# Mutating an Antibody Fv Against the Basic, Aromatic Face of TniQ

The chemical problem posed by this site is one of mixed character. The target, the TniQ protein from Pseudomonas, presents a strand surface crowded with lysine and arginine, with tyrosine and phenylalanine set among them and a few glutamates nearby. A binder must answer positive charge, cover aromatic rings and satisfy exposed polar groups, all within one footprint. TniQ proteins are known for their part in the transposition of Tn7-like elements.

The structures and the effects on binding described here were all computed, and none was measured. Whether any of these antibodies binds in reality is unknown.

Target sequence (TniQ): MVEDLLPILRDRYPEFFSHAPLREIGCLPGWRGLLDELCGALTTYLKAHPEVPQVRARQVKEKFGGLRFYYSGGDATCRELIARAEERSLATCEVCGRAGMLGGEDWLRVRCLEHVNWLPPSDCA

Starting antibody, heavy and light variable domains: VH: QVQLQQSGPELVKPGASVKMSCKASGYTSTYHVIGWVKQRTGQGLEWIGEIAISYGFGYYNEKFKDKATLTADKSSNTAYMQLSSLTSEDSAVYFCAREEPGDDDTFAYWGQGTTVTVSS VL: DIELTQSPASLSASVGETVTITCRASGNDDGFVAWYQQKQGKSPQLLVYKADVLADGVPSRFSGSGSGTQYSLKINSLQPEDFGSYYCQHHDQSPKWTFGGGTKLEIK

Predicted starting complex, target first:
């Protein structure tokens, strides 16, 4: 059973996750720490800059093995913070969050050695 | 500033192959995805596929998987597309465009296009 | 398998009019729609991304809206330089890009 990140992130960061018709986080739970660090940095920045439009997540998913965080609001600093988190995801195992490598033959993914062959349960969507 | 420079026009015979290039410059990140788009005269845009230059790994529209081959040279930041077994249906302008992570996977930067004319 | 139905396919309008182009997705996968303008003989240019965010340098008379399966591009106070073709574009969690069929806008 794959942990659903949306309830966790919505509880901790309602300002980012409660307002859009976001129904899931489209990645494995190994990026929870990565996302938590990103949201913490955004919170700190936005509190210091109230003129910046509030960041709201619109879609969060994996593509080409990396994190894709789509959002509204923010400014150039918010964009840079998000881009850094997306780059870090390319070295972070999507399954468990330990150091990983981008690989795969039919679908790119980032996995540590323990999870290179890990597959989600067939009825997970 | 990111810029995409495509190779020049190609006049080729039916049955031949052609390989075109798309050189990206002005990089500020280490992760690059180049998309390829076909447009026949007076027609709309068709996505052919895209390639992650850093890893040389591409995804293809199923319609084009037997027509197009995407490759990349990381050291020169250049993506290539080869079209094989050319027919008149392949006469078109081919654009490359850059996708960036975190920007809704949109094509923010476009090359000028490479015109391919297949003529007997 | 998200398909985009863009309407109308062609449109004639006068300078100063307001026009709306629509894009319907065949399903909702939490993706975003982008809008592109292509002037004759040129490369496409990004107008709107994230459904409703104007790209840099795009005049404020352009606006995007929508979510789920229904998206619109609105052009207020149409100008002569706005003629050309307009395309919506969708992406989803599979690495797949889909363009709408296009709308040819002719200024009268």
């Amino acid at each position: 059973m794959v942990e659903d990140l949306l309830p966790i992130l919505r509880d901790r960061y309602p300002e980012f996750f409660s307002h859009a018709p976001l129904r899931e986080i489209g990645c494995l739970p190994g990026w929870r720490g990565l996302l938590d660090e990103l949201c913490g940095a955004l919170t700190t920045y936005l509190k210091a800059h109230p003129e910046v439009p509030q960041v709201r997540a619109r879609q969060v998913k994996e593509k080409f093995g990396g994190l894709r965080f789509y959002y509204s609001g923010g400014d150039a600093t918010c964009r840079e913070l998000i881009a850094r988190a997306e780059e870090r995801s390319l070295a972070t195992c999507e399954v468990c969050g330990r150091a990983g490598m981008l690989g795969g033959e039919d679908w790119l993914r980032v996995r540590c050695l323990e999870h290179v062959n890990w597959l989600p349960p067939s009825d997970c969507a | 500033q990111v810029q995409l420079q495509q190779s020049g026009p190609e006049l080729v015979k039916p049955g031949a192959s052609v390989k075109m290039s798309c050189k990206a410059s002005g990089y500020t990140s280490t992760y690059h995805v180049i998309g390829w788009v076909k447009q026949r005269t007076g027609q709309g845009l068709e996505w052919i596929g895209e390639i992650a230059i850093s890893y040389g790994f591409g995804y293809y529209n199923e319609k084009f998987k037997d027509k197009a081959t995407l490759t990349a040279d990381k050291s020169s930041n250049t993506a290539y597309m080869q079209l094989s077994s050319l027919t008149s249906e392949d006469s078109a302008v081919y654009f490359c465009a850059r996708e960036e992570p975190g920007d809704d996977d949109t094509f923010a930067y476009w090359g000028q296009g490479t015109t391919v004319t297949v003529s007997s | 398998d998200i398909e985009l139905t863009q309407s109308p396919a062609s449109l004639s309008a006068s300078v100063g009019e307001t026009v709306t182009i629509t894009c319907r997705a065949s399903g909702n996968d939490d993706g975003f729609v982008a809008w592109y303008q292509q002037k004759q003989g040129k490369s496409p240019q990004l107008l709107v991304y994230k459904a409703d965010v104007l790209a840099d340098g795009v005049p404020s008379r352009f606006s995007g809206s929508g979510s789920g399966t229904q998206y619109s591009l609105k052009i207020n106070s149409l100008q002569p330089e706005d003629f050309g073709s307009y395309y919506c574009q969708h992406h989803d969690q599979s690495p797949k890009w889909t363009f709408g069929g296009g709308t040819k806008l002719e200024i009268k």

Residues are numbered sequentially along each chain, not by an antibody scheme. On the target, the basic residues are R58, K61, K63, R68 and R79, the main aromatic ones F64, Y70 and Y71, and the acidic ones E24, E62 and E86. The starting antibody could not be placed reliably on this surface, so its contacts were unknown at the outset. In each round, one or more mutations were made to the best design so far, and the result was compared with that design.

## 1. Round 1: heavy Y31W and light S94P

Heavy Y31W, in CDR-H1, and light S94P, in CDR-L3, were introduced together. The pair was predicted to bind worse, and the starting antibody was kept. Y31W exchanged one aromatic side chain for a larger one without the phenol hydroxyl, while S94P replaced a small polar residue with a rigid, nonpolar one. Neither antibody had a dependable modelled placement, so no contact could explain the result or divide it between the two mutations.

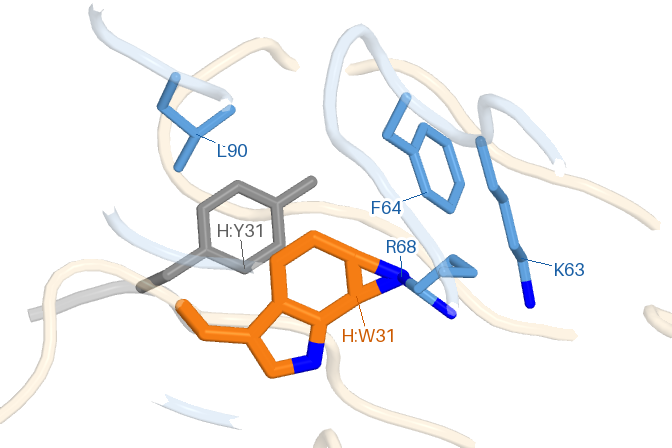
Heavy Y31W, with the old side chain in gray, the new one in orange and target residues K63, F64, R68 and L90 in blue. Here and below, any dashes link polar atoms that lie close in one sampled model; the discussion ignores those that don't recur across predictions.

## 2. Round 2: heavy Y55D, heavy D104E and light F32Q

This round combined heavy Y55D in CDR-H2, heavy D104E in CDR-H3 and light F32Q in CDR-L1. The triple mutant came out behind in the prediction and was set aside. Two aromatic side chains had been lost, one to an acid and one to a neutral amide, while D104E kept its negative charge on a longer chain. Losing aromatic surface may have been costly at a site with so many rings, but that is only an inference: the contacts were again unresolved, and the mutations were not tested apart.

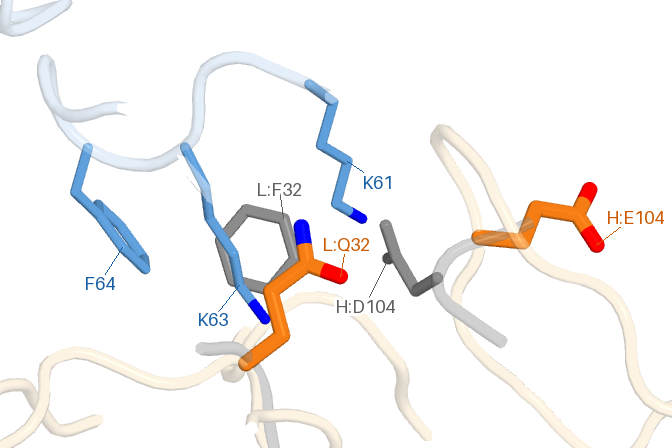
Light F32Q and heavy D104E near target residues K61, K63 and F64, with the old binder laid onto the new pose.

## 3. Round 3: heavy S29H and heavy Y59V

Heavy S29H, in CDR-H1, and heavy Y59V, in CDR-H2, were expected to reduce affinity, and the starting antibody remained the best design so far. S29H brought in a larger, ring-bearing polar side chain. Y59V removed both an aromatic ring and a hydroxyl, leaving a small aliphatic group. With no trustworthy placement before or after, the model did not show which contacts had changed, or which mutation mattered more.

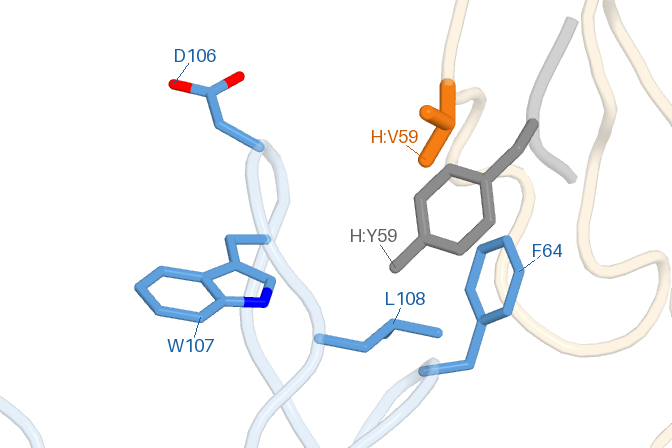
Heavy Y59V with target residues F64, D106, W107 and L108.

## 4. Round 4: heavy F57A and heavy D105P

Heavy F57A, in CDR-H2, and heavy D105P, in CDR-H3, were predicted to improve binding, and both were carried forward. The earlier contacts were unknown, but the new design could be placed: A57 lay against target L108, and P105 against target Y70. Both are nonpolar contacts. The smaller alanine may have let the heavy chain sit closer to the target, although the missing earlier placement left this untested. The gain belonged to the pair, since neither mutation was tried alone.

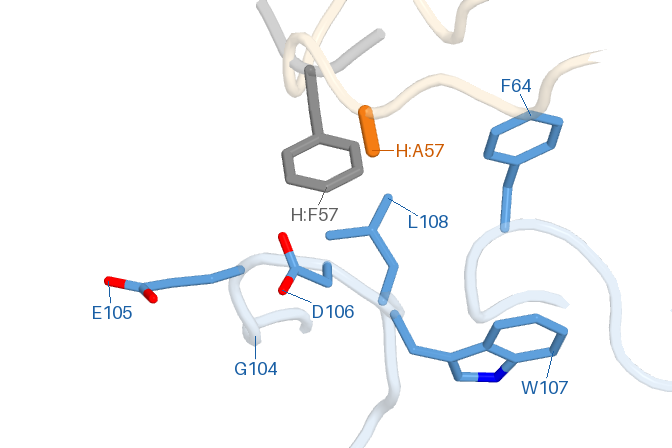
Heavy F57A with target residues F64, G104, E105, D106, W107 and L108.

## 5. Round 5: heavy A57L, heavy D104E and light F32Y

Heavy A57L, heavy D104E and light F32Y together came out behind in the prediction, and the round 4 design was retained. Before the change, A57 covered target L108, D104 made only slight contact with target Y70, and light F32 packed against target R58, Q59 and Y70. Afterwards the antibody no longer had a reliable placement, so the fate of these contacts was unclear. Added bulk at position 57 was one possible cause, as was the new hydroxyl at light 32, but the combination could not separate them.

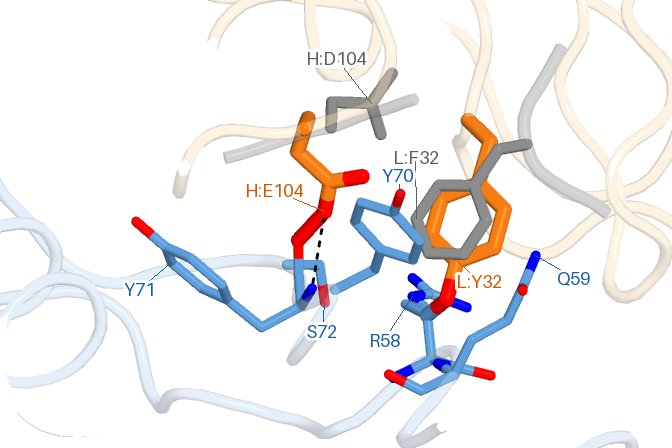
Light F32Y and heavy D104E with target residues R58, Q59, Y70, Y71 and S72.

## 6. Round 6: heavy Y59D, heavy G102D and heavy P105D

Three acids were introduced in the heavy chain: Y59D in CDR-H2, and G102D and P105D in CDR-H3. Predicted binding was essentially unchanged, and the mutations were not adopted. D105 formed salt bridges with target K63 and R68 and a hydrogen bond to Y70, whereas P105 had only packed on Y70. Elsewhere, D59 kept just a trace of the packing Y59 had made on F64, and G102D shifted a slight contact from F69, Y70 and E86 to R79 and A83.

There were other losses too. Heavy E99 gave up its salt bridge with R68, and light H91 its hydrogen bonds to Q59 and K63. The new charge pairing may therefore have been offset by what was lost, which would fit the level result.

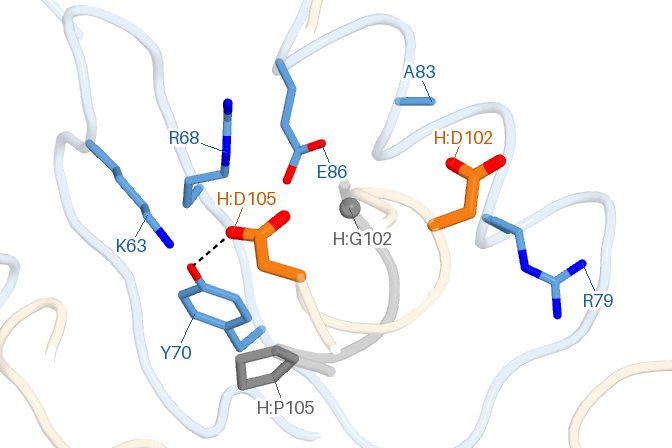
Heavy P105D and G102D with target residues K63, R68, Y70, R79, A83 and E86.

## 7. Round 7: heavy G102S

Heavy G102S, tested alone in CDR-H3, was predicted to make no real difference, and glycine was kept. G102 made only slight contact with target F69, Y70 and E86. S102 was equally marginal, touching F69, Y71, R79 and E86. The added hydroxyl gained no hydrogen bond in the model, which suggests that this position had little influence on binding.

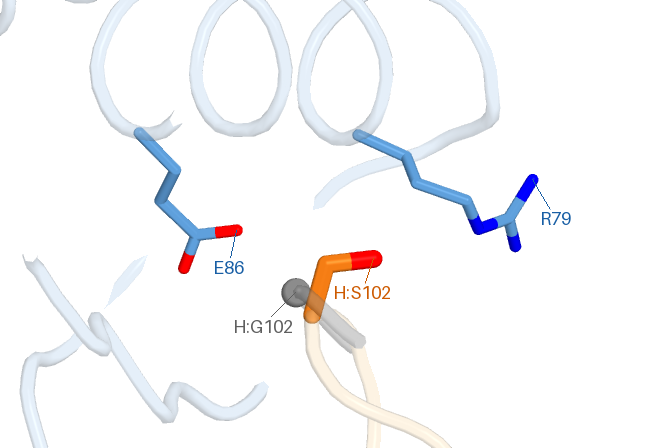
Heavy G102S with target residues R79 and E86.

## 8. Round 8: light F32W

Light F32W, a single mutation in CDR-L1, was predicted to impair binding and was not carried forward. F32 had packed on target R58, Q59 and Y70, but the tryptophan variant could not be placed reliably. Both side chains are aromatic, so a lack of aromatic character could not account for the loss. The greater size of tryptophan is the more likely reason, though no modelled contact confirmed it.

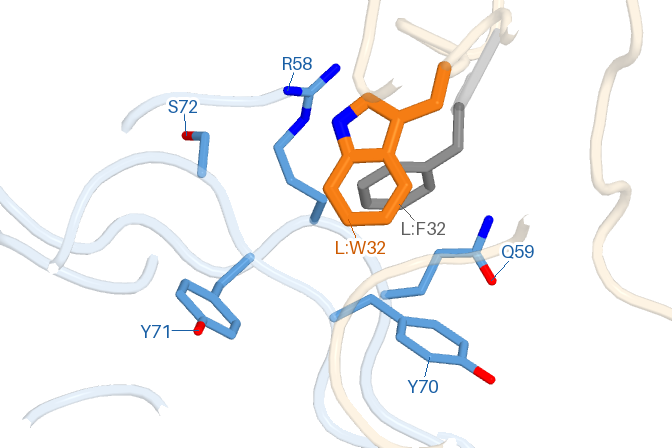
Light F32W with target residues R58, Q59, Y70, Y71 and S72, the variant laid onto the earlier design's pose.

## 9. Round 9: light P95N

Light P95N, made alone in CDR-L3, was expected to enhance affinity by a large margin, and it was carried forward. P95 had made only a glancing contact with target K63. N95 hydrogen-bonded to K61 and packed on K63. The likely reason is polarity: an asparagine side chain can hydrogen-bond to a lysine, and a proline side chain cannot.

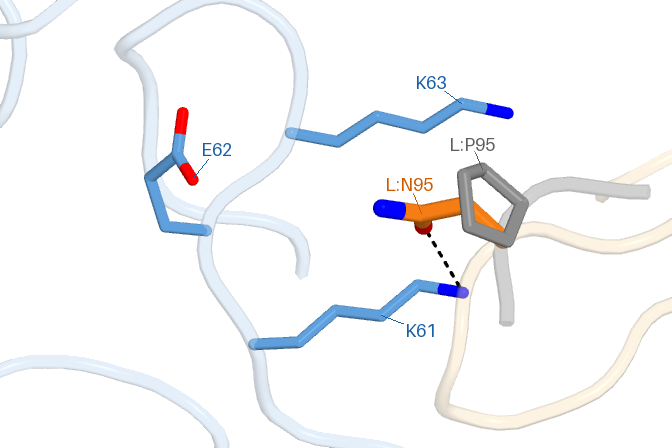
Light P95N with target residues K61, E62 and K63.

## 10. Round 10: heavy P105K and light F32I

Heavy P105K and light F32I came out behind in the prediction, so the round 9 design stood. P105 had packed on target Y70, but K105 held no lasting contact. I32 preserved the packing of F32 on R58 and Y70. Light D30 gained a backbone hydrogen bond to Q59, and H91 gained packing on K63, yet the result was still worse. Repulsion between K105 and the nearby K63 and R68 is a reasonable inference, but a contribution from F32I could not be excluded.

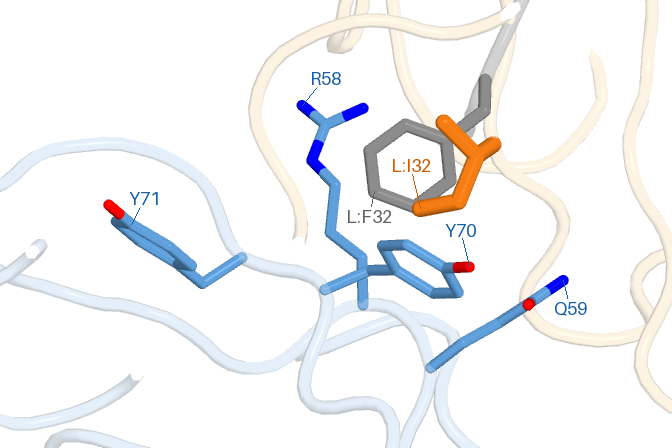
Light F32I with target residues R58, Q59, Y70 and Y71.

## 11. Round 11: heavy A52D, light H91L and light Q93S

Heavy A52D in CDR-H2, with light H91L and Q93S in CDR-L3, was predicted to bind far worse and was rejected. Heavy position 52 packed on target F64 before and after. The light chain changed more. H91 had hydrogen-bonded to K61 and K63 through its side chain and to Q59 through its backbone, but L91 only grazed these residues. Q93 had packed on E24 and K61 and hydrogen-bonded to the backbone of V60, while S93 made only slight contact with Q59 and K61.

New packing by D30 on R58 and by N95 on K61 did not compensate. The loss of polar contacts offers a plausible explanation, although the three mutations were never separated.

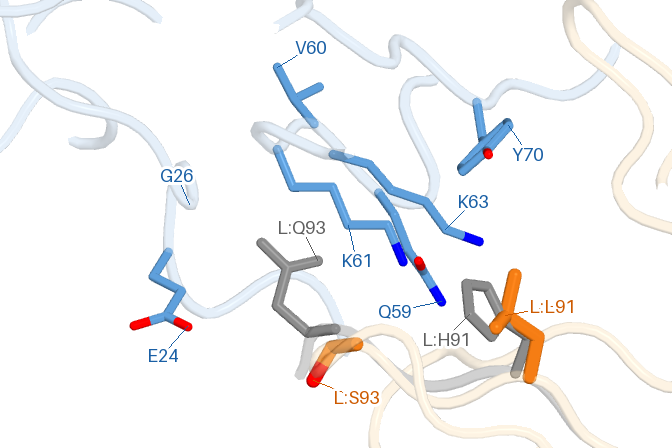
Light H91L and Q93S with target residues E24, G26, Q59, V60, K61, K63 and Y70.

## 12. Round 12: light N95L

Light N95L, again a single mutation, was predicted to impair binding severely, and N95 was retained. The leucine still packed on target K61 and K63, but the hydrogen bond to K61 was gone. Q93 also lost its packing on E24 and its hydrogen bond to the backbone of V60, and N28 lost a backbone hydrogen bond to R23. D30 gained packing on R58. Since leucine kept the packing at position 95, the missing polar interaction is the likelier source of the harm.

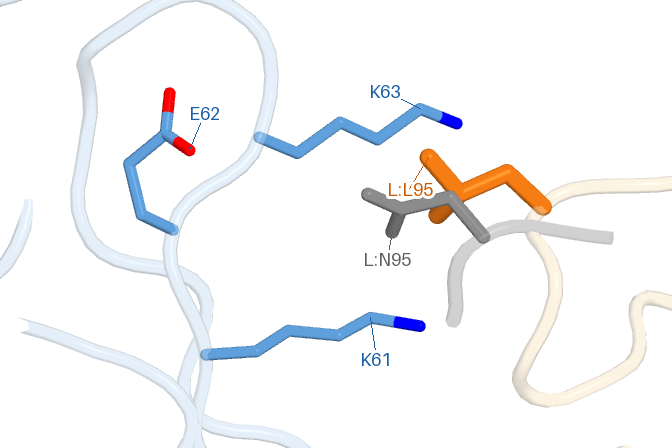
Light N95L with target residues K61, E62 and K63.

## 13. Round 13: light D30N and light F32L

Light D30N and F32L, both in CDR-L1, were predicted to bind better together, and both were carried forward. D30 had packed on target P21 and formed a salt bridge with R58. N30 gave up that charge pairing but packed on P21 and R58, and its side chain hydrogen-bonded to the backbone of A57 and R58. L32 kept the contact with R58 but not the one with Y70.

Nearby, N95 gained packing on K61 and a hydrogen bond to the backbone of E62, while H91 lost its hydrogen bond to K61. The new hydrogen bonds may have outweighed the lost salt bridge, but the pair was not separated.

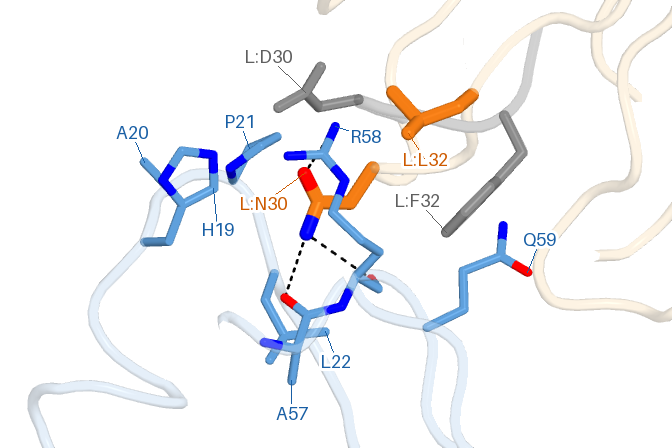
Light D30N and F32L with target residues H19, A20, P21, L22, A57, R58 and Q59.

## 14. Round 14: heavy A52L, heavy D103N and heavy D104G

Heavy A52L in CDR-H2, with D103N and D104G in CDR-H3, came out ahead in the prediction, and all three were adopted. L52 packed on target F64, as A52 had. D103 had packed on Y71 and formed a salt bridge with R79, whereas N103 only brushed R79. Position 104 stayed in slight contact with Y70.

Y31 gained a hydrogen bond to the backbone of K63, A57 gained packing on F64, and light H91 recovered its hydrogen bond to K61. Against this, Y59 lost a hydrogen bond to the backbone of F64, and light N30 lost its packing on P21 and its hydrogen bond to the backbone of R58. The larger nonpolar surface of L52 may suit F64, but the contacts did not show which mutation produced the gain.

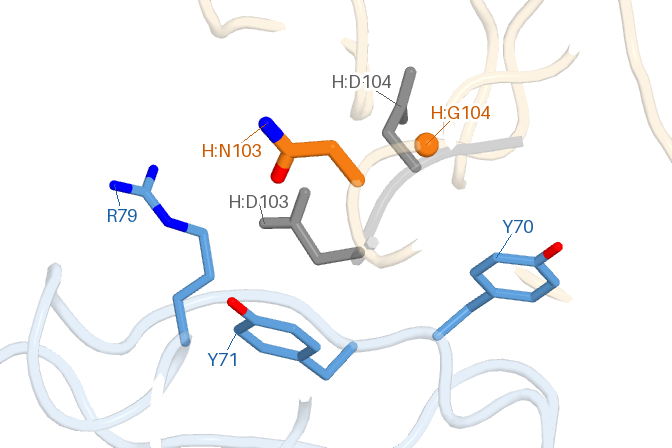
Heavy D103N and D104G with target residues Y70, Y71 and R79.

## 15. The resulting design

The design from round 14 was the overall best. It was predicted to bind far better than the starting antibody, and its modelled placement was reliable.

Final antibody, heavy and light variable domains: VH: QVQLQQSGPELVKPGASVKMSCKASGYTSTYHVIGWVKQRTGQGLEWIGEILISYGAGYYNEKFKDKATLTADKSSNTAYMQLSSLTSEDSAVYFCAREEPGNGPTFAYWGQGTTVTVSS VL: DIELTQSPASLSASVGETVTITCRASGNDNGLVAWYQQKQGKSPQLLVYKADVLADGVPSRFSGSGSGTQYSLKINSLQPEDFGSYYCQHHDQSNKWTFGGGTKLEIK

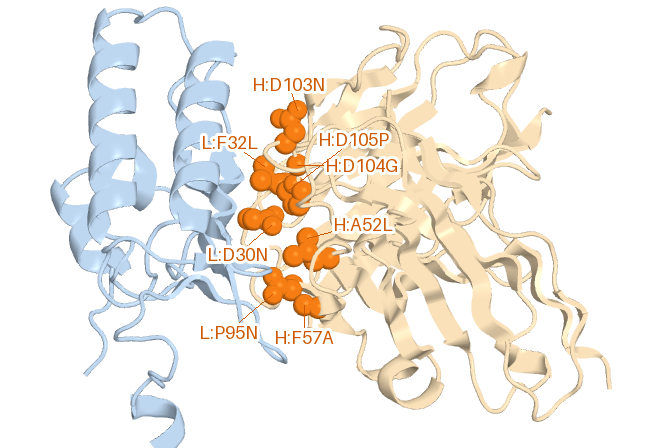
The whole final complex, with the target in pale blue, the binder in pale orange and the side chains that differ from the start as orange spheres.

## 16. What this target wants from a binder

The predictions favored a division of labor between the chains. In the heavy chain, acids answered the basic surface: E50 paired with target K63, and E99 with K63 and R68. Around them, V33, L52, A57 and Y59 covered F64, while Y31 and Y55 reached L102. A57 and Y55 also met L108. Position 57 appeared to suit a small side chain, although both tests of it included other mutations. Position 105 tolerated proline or, in combination, aspartate. Lysine there accompanied a loss, as might be expected beside K63 and R68.

In the light chain, polar side chains in CDR-L3 seemed to matter most. The clearest lesson was at position 95, where asparagine was strongly favored over both proline and leucine in single-mutation tests. H91 and Q93 appeared worth keeping for their hydrogen bonds to K61, K63 and E24, though they were only replaced together. At position 32, tryptophan was unfavorable by itself. Leucine appeared in an improved design, but only alongside D30N, so a moderate nonpolar side chain is a tentative preference.

The predictions therefore favor acids facing the lysines and arginines, nonpolar or aromatic cover over F64 and its neighbors, and hydrogen-bonding side chains along K61 and K63. They advise against positive charge near K63 and R68, and against giving up polar contacts in CDR-L3 for greasy packing alone.